Nanobody substitutions against an Oligoflexus acylphosphatase

The target is acylphosphatase from Oligoflexus: MGKVAKRYYFKGRVQGVGFRYHTHSIAAAFPVQGFVQNLPDGRVEMHAEGEEEVLAALVEAIQDRFTGYIHSYEVQDVTALQLKGFEIRR

The starting binder is a nanobody (VHH): QVQLQESGGGLVQAGGSLRLSCAVSGISVSLILTYWYRQAPGKQRELVAIIFIGGGTYYADSAKGRFTISRDNTKNTVYLQMDNLKPEDTAVYYCNAPGPFSSYWGQGTQVTVSS

In silico complex, binder last:
């Protein structure tokens, strides 16, 4: 079972609503590492490293927690940064 | 006001089964994701299983293949069916639902698995 790294870009009413705080709290329940931060264009960026099944569950938990706030998101496969925790940036 | 109450815990022999219930009031279980956590004495609370709003599920490695999370919208209840129980499954089991401002937790139900 291989660890993968993905970058997610959430669009919608995702800034100023506690998105980073609650995403950090949700991520703490999963065996994932990464970060979440606001982008200047109004999106929220999440970098996540873990098993693919775990990342899918993490994203679904985030979507369920923020039902009605996330309009869409994009995902990219990226190179792992070998982070040791999950943190809020900015 | 959202409230969660666990039940169904007890003493069971290793290899046995129990079904835990999380009765939810104040909101429909179909509108929230629900977690089961457990905490053994002196250990950190750990995730066991999730049921998502859409009905999909996720299981921690310790639960895969032995535990099944489900819900009954008519009874507004989330279940954790635990089969092939082992002494290391001994813990207080909690259901949890994230809320917009804070999480909602039950008081827990004790599961004790004797060898």
């Amino acid at each position: 079972m291989g660890k993968v790294a993905k970058r997610y870009y959430f669009k919608g009413r995702v800034q100023g609503v506690g998105f980073r705080y609650h995403t950090h709290s949700i991520a703490a329940a999963f065996p994932v590492q990464g970060f979440v931060q606001n982008l200047p264009d109004g999106r929220v960026e999440m970098h996540a490293e873990g098993e693919e099944e775990v990342l899918a569950a993490l994203v679904e938990a985030i979507q369920d927690r923020f039902t009605g706030y996330i309009h869409s998101y994009e995902v990219q496969d990226v190179t792992a940064l070998q982070l040791k925790g999950f943190e809020i940036r900015r | 006001q959202v409230q969660l109450q666990e039940s169904g815990g007890g003493l069971v022999q290793a290899g046995g089964s129990l079904r835990l219930s999380c009765a939810v009031s104040g909101i429909s279980v179909s509108l929230i994701l629900t977690y089961w956590y457990r905490q053994a004495p002196g250990k950190q609370r750990e995730l066991v299983a999730i049921i998502f709003i859409g009905g999909g599920t996720y299981y921690a490695d310790s639960a895969k293949g032995r535990f099944t999370i489900s819900r009954d919208n008519t009874k507004n209840t989330v279940y954790l069916q635990m089969d092939n129980l082992k002494p290391e499954d001994t813990a207080v089991y909690y259901c949890n639902a994230p809320g917009p401002f804070s999480s909602y937790w039950g008081q827990g139900t004790q599961v004790t698995v004797s060898s």

The site is mostly helical. From CDR2, binder F52 lies on target A57, E60 and A61, while I50 and Y58 meet the target's loop residue F30. CDR1 reaches target A61 and D64, and CDR3 reaches R65. In the framework, binder L47 touches target A29, and binder K64 forms a salt bridge with target E53. Residues are numbered sequentially along each chain, not by an antibody scheme. All structures and outcomes here are computed, and none has been confirmed by experiment.

Binder L33 in CDR1 rests on target A61 and D64, and G99 in CDR3 makes a backbone hydrogen bond to target R65. Is L33→H/G99→Q predicted to improve on the starting design? No, it is a large step backward. The variant has no reliable placement on the target, and either substitution could be responsible.

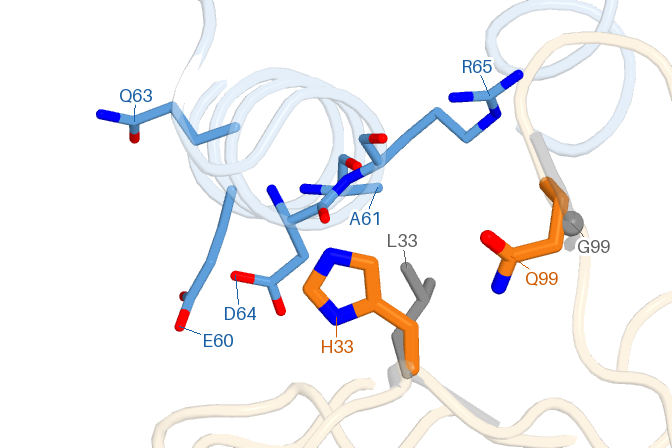
L33→H/G99→Q beside target A61, D64 and R65, with old side chains gray, new ones orange and target residues blue. Throughout, dashed lines are the polar contacts of just the one model drawn; the text counts only contacts that most of the models share.

Binder S103 in CDR3 has no lasting contact with the target. Does S103→D strengthen or weaken the predicted complex? It strengthens it, and D103 is carried forward. The aspartate has no lasting contact either, so contacts do not explain the gain, though attraction toward target R65 is conceivable.

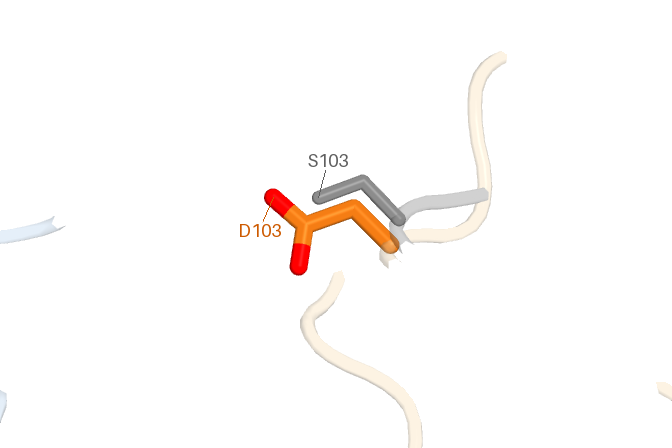
S103→D, with no target residue close enough to be drawn.

Binder L33 now leans on target D64. Should L33→K bind worse than the best design so far? Yes, it is predicted to be far worse, with no dependable pose. Lysine might seem a natural partner for an aspartate, but this spot also lies near target A61 and R65, and it probably suits an uncharged side chain.

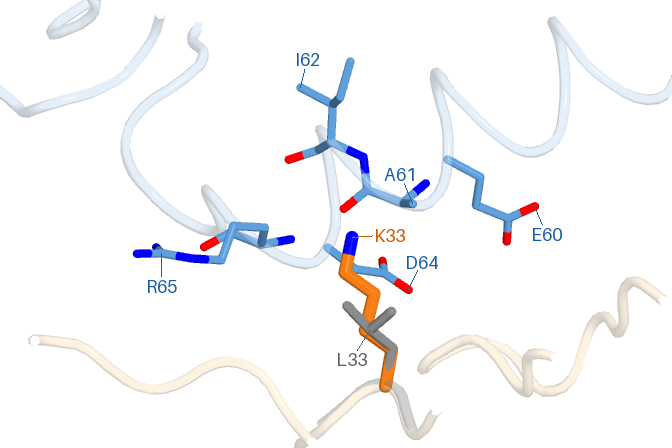
L33→K beside target A61, D64 and R65.

Binder Y58 in CDR2 covers target F30, V54 and A57. How does Y58→W affect the computed favorability of binding? It falls sharply, and the binder's placement becomes uncertain. Tryptophan is still aromatic, but its larger double ring may not fit this hydrophobic patch.

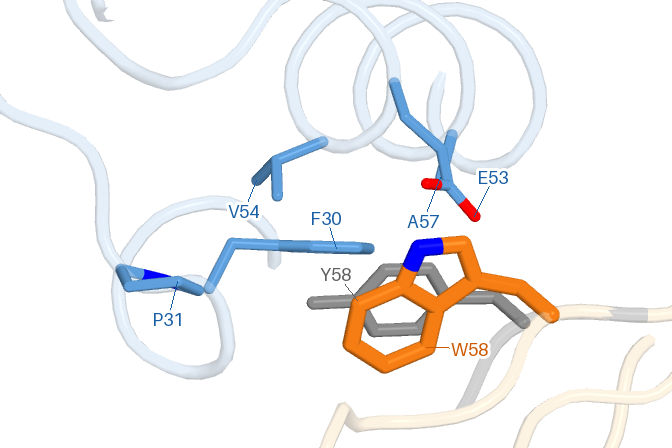
Y58→W beside target F30, V54 and A57.

Binder F52 lies across target A57, E60 and A61. Does F52→S make a weaker binder in the prediction? Yes, a much weaker one, without a convincing pose. Alanines leave a low, nonpolar stretch on a helix, which a phenyl ring can cover and a small, polar serine probably cannot.

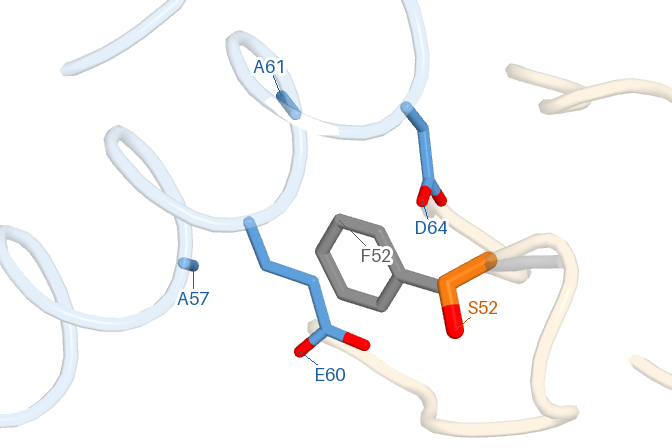
F52→S beside target A57, E60, A61 and D64.

Binder I53 in CDR2 sits against target D64 and makes a backbone hydrogen bond to it. Is I53→L predicted to be an improvement? No, it is a step backward. Leucine keeps both interactions, but binder P98 loses its contact with target R65. Isoleucine's branching near the backbone may help position the binder, although the link to CDR3 is unclear.

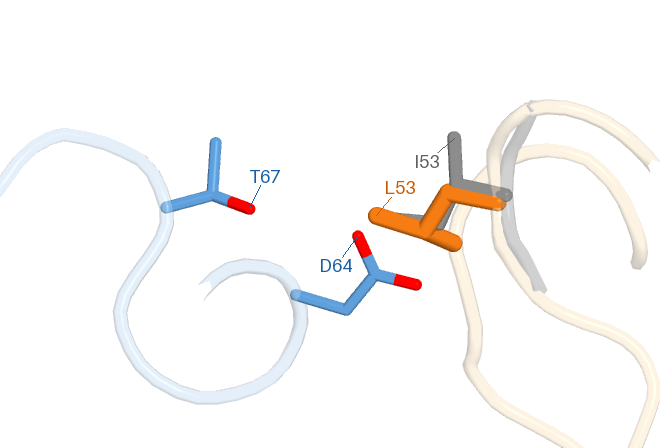
I53→L beside target D64 and T67.

Binder P100 in CDR3 only grazes target R65. Does P100→G strengthen or weaken the modelled complex? It weakens it, even though the glycine makes a backbone hydrogen bond to R65. With binder G99 next door, a second glycine may leave the loop too flexible.

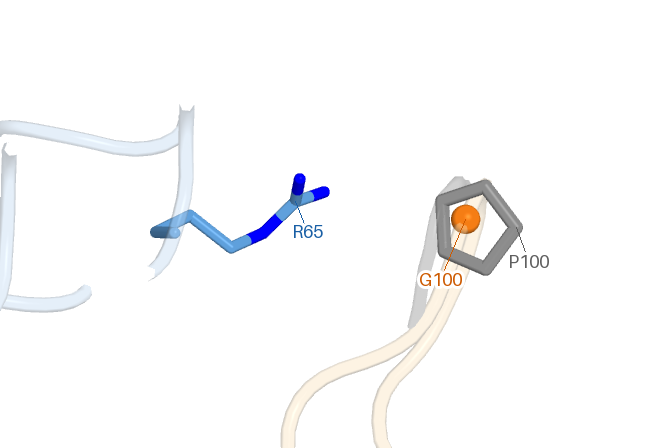
P100→G beside target R65.

Binder L33 touches target D64, and G99 has its backbone hydrogen bond to target R65. Should L33→M/G99→R bind worse than the best design so far? No, it is expected to bind better, and both substitutions are kept. M33 contacts target A61, D64 and R65, while R99 retains the backbone bond. Binder P100 and F101 now settle on target Y69, and binder D103 gains a salt bridge with R65. CDR3 seems better seated, though this variant alone cannot show which substitution is responsible.

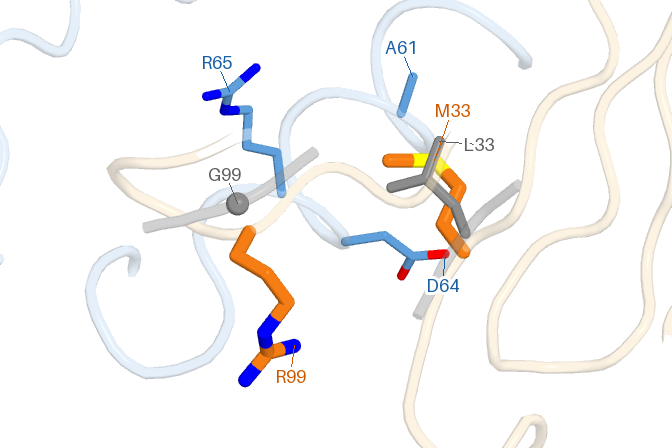
L33→M/G99→R beside target A61, D64 and R65.

Binder M33 lies against target A61, D64 and R65. How does the reversion M33→L affect the predicted favorability of binding? It is essentially unaffected, and M33 stays. Leucine reaches the same residues, so either flexible hydrophobic side chain seems to serve. The previous gain therefore probably owes more to G99→R.

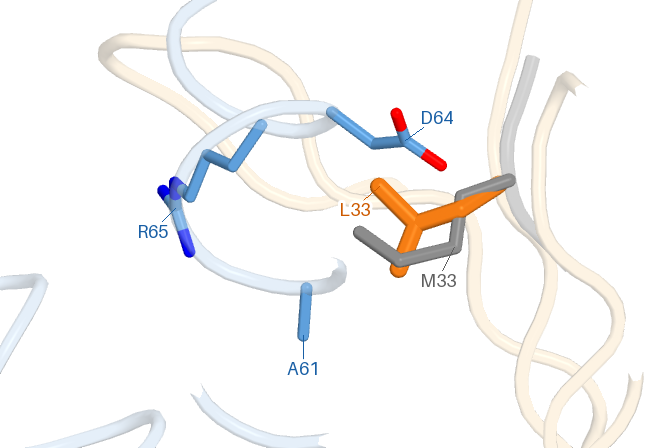
M33→L beside target A61, D64 and R65.

Binder D103 forms a salt bridge with target R65. Does D103→K make a weaker binder in the model? Yes, far weaker, with no trustworthy pose. Reversing the charge removes the partner for R65 and likely replaces attraction with repulsion.

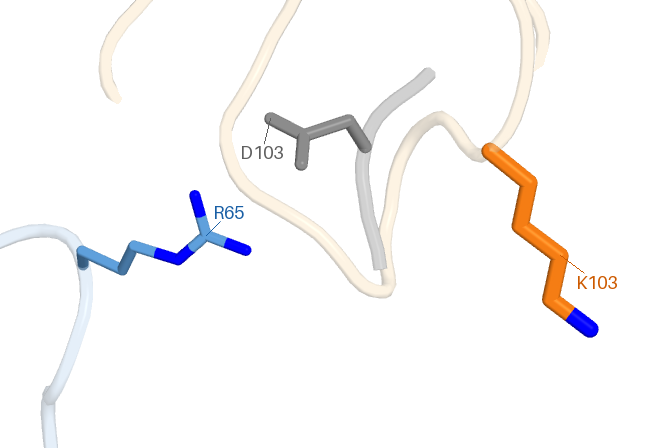
D103→K beside target R65.

Binder M33 still rests on target A61, D64 and R65. Is M33→H predicted to improve on the best design so far? No, it is a large setback, and the binding arrangement becomes uncertain. A rigid, polar ring probably packs poorly where leucine and methionine fit. Histidine alone could thus account for the earlier L33→H/G99→Q result, leaving glutamine's effect unknown.

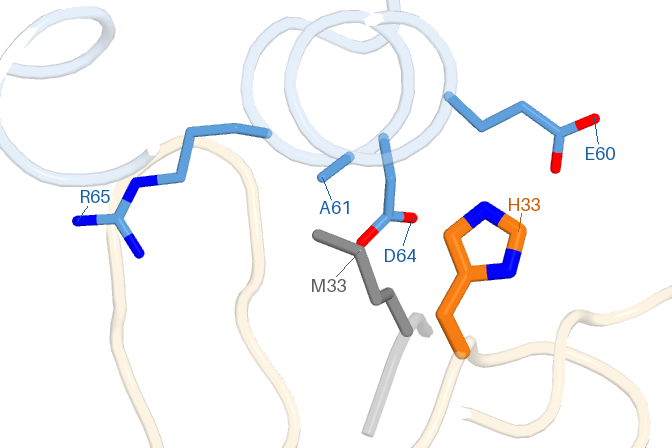
M33→H beside target A61, D64 and R65.

Binder P100 now contacts target Y69. Does P100→A strengthen or weaken the computed complex? It does neither, and proline stays. Alanine gives up the Y69 contact but hydrogen bonds to target R65, including backbone to backbone, while binder R99 loses its bond to R65. Unlike proline, alanine has a backbone NH to donate, and the gains and losses appear to cancel.

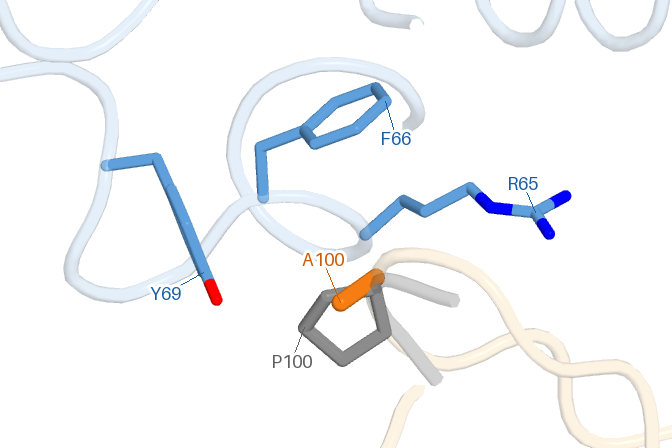
P100→A beside target R65, F66 and Y69.

With binder P100 still on target Y69, should P100→D bind worse than the best design so far? No, the prediction is about the same, so proline is again retained. Aspartate keeps the Y69 contact and, like alanine, takes over backbone bonding to target R65 from binder R99. This position seems tolerant of different side chains, with glycine's flexibility a possible exception.

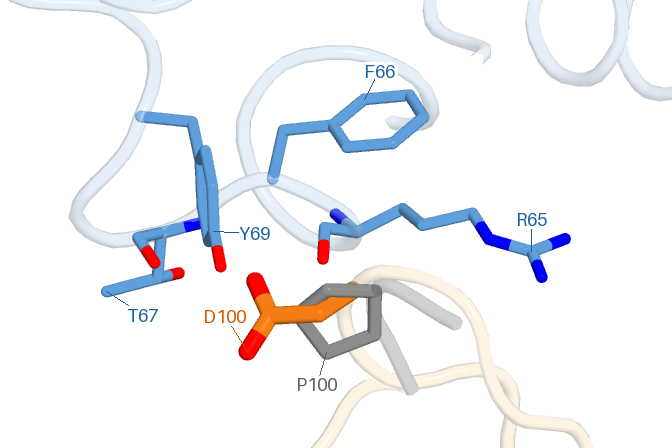
P100→D beside target R65, F66 and Y69.

Binder I50 in CDR2 touches target F30, and F52 spans target A57, E60, A61 and D64. How does I50→R/F52→L affect the modelled favorability of binding? It drops steeply, and no clear pose emerges. Arginine brings charge to a hydrophobic contact and leucine covers less helix than phenylalanine, so either or both may be at fault.

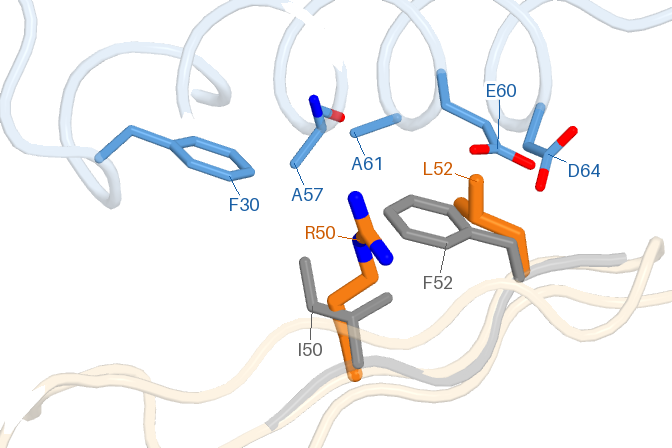
I50→R/F52→L beside target F30, A57, E60, A61 and D64.

Binder F52 covers that same stretch of helix, and Y58 sits on target F30, V54 and A57. Does F52→I/Y58→S make a weaker binder by prediction? Yes, a much weaker one, whose position on the target is uncertain. Losing both rings probably strips away much of the hydrophobic packing, but their shares cannot be separated.

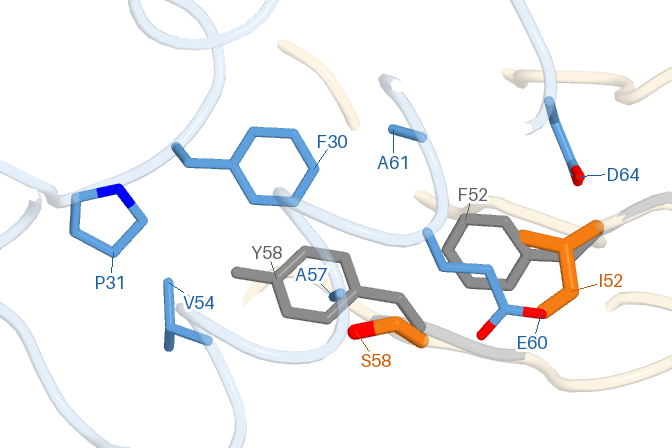
F52→I/Y58→S beside target F30, V54, A57, E60 and A61.

Binder F52 lies over target A57, E60, A61 and D64, while D103 pairs with target R65. Is F52→Q/D103→E predicted to be an improvement? No, it is far worse and lacks a reliable pose. Glutamate keeps the negative charge, which makes the polar glutamine the likelier cause, as the F52→S result also suggests. Neither substitution is tested alone, however.

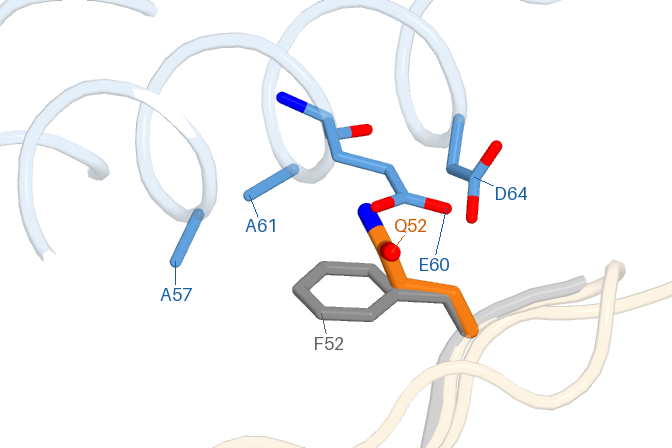
F52→Q beside target A57, E60, A61 and D64.

Binder F101 in CDR3 nestles against target V17 and Y69. Does F101→Y strengthen or weaken the predicted complex? It weakens it. Tyrosine stays on Y69 and adds a hydrogen bond to it, but the V17 contact disappears, as does the salt bridge from binder D103 to target R65. Accommodating the hydroxyl may shift the loop at a cost greater than the new bond repays.

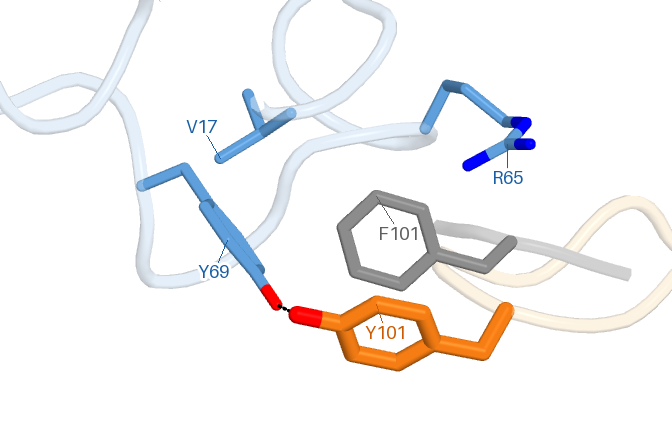
F101→Y beside target V17, R65 and Y69.

Binder G54 in CDR2 makes no consistent contact with the target. Should G54→S bind worse than the best design so far? No, it is predicted to bind better, and S54 is carried forward. Serine forms a hydrogen bond with target E60. A small hydroxyl suits a carboxylate, and it probably adds this contact without crowding binder F52 and I53.

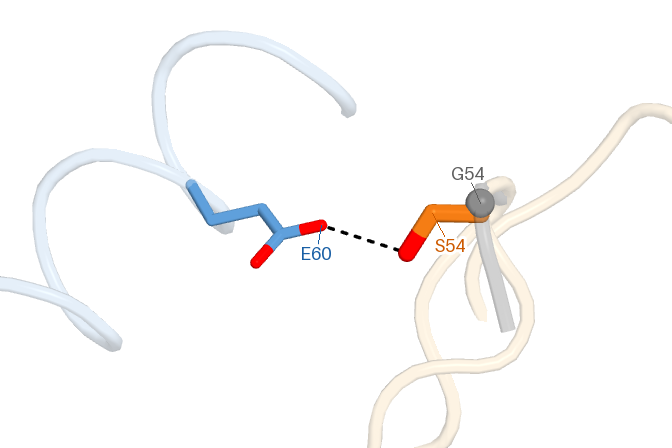
G54→S beside target E60.

Binder S102 in CDR3 only brushes target R65. How does S102→R affect the computed favorability of binding? It hardly changes, and serine stays. Arginine makes just as little contact, so the side chain probably points mostly toward solvent.

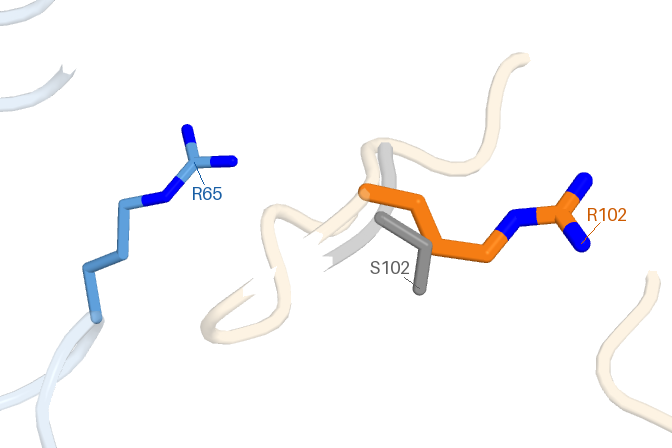
S102→R beside target R65.

The best design overall carries L33→M/G54→S/G99→R/S103→D. It is predicted to bind far better than the starting design, with a confidently modelled interface.

Its sequence is: QVQLQESGGGLVQAGGSLRLSCAVSGISVSLIMTYWYRQAPGKQRELVAIIFISGGTYYADSAKGRFTISRDNTKNTVYLQMDNLKPEDTAVYYCNAPRPFSDYWGQGTQVTVSS

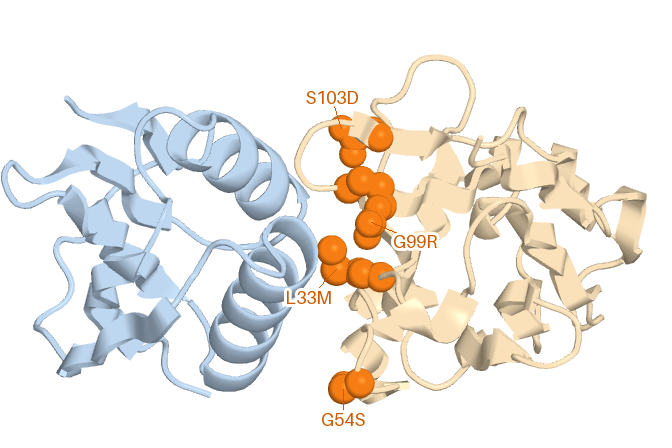
The whole final complex, with the target pale blue, the binder pale orange and side chains that differ from the start as orange spheres.

Against this target, the predictions favor hydrophobic cover for F30, V54, A57 and A61, edged with polar contacts. On the binder, that means phenylalanine at 52, tyrosine at 58, and methionine or leucine at 33. Isoleucine is preferred to leucine at 53, and serine at 54 supplies a hydrogen bond to target E60. Binder I50 also contributes packing, though it is never changed alone, and the framework contacts from L47 and K64 remain untested.

In CDR3, the predictions favor aspartate at 103 to pair with target R65, phenylalanine at 101 against target Y69, and arginine over glycine at 99. Position 100 accepts proline, alanine or aspartate, and 102 accepts serine or arginine. They disfavor histidine or lysine at 33, loss of the ring at 52, tryptophan at 58, glycine at 100 (tried only beside G99), tyrosine at 101 and lysine at 103. An added hydrogen bond appears to help when the surrounding packing and charge pairing survive.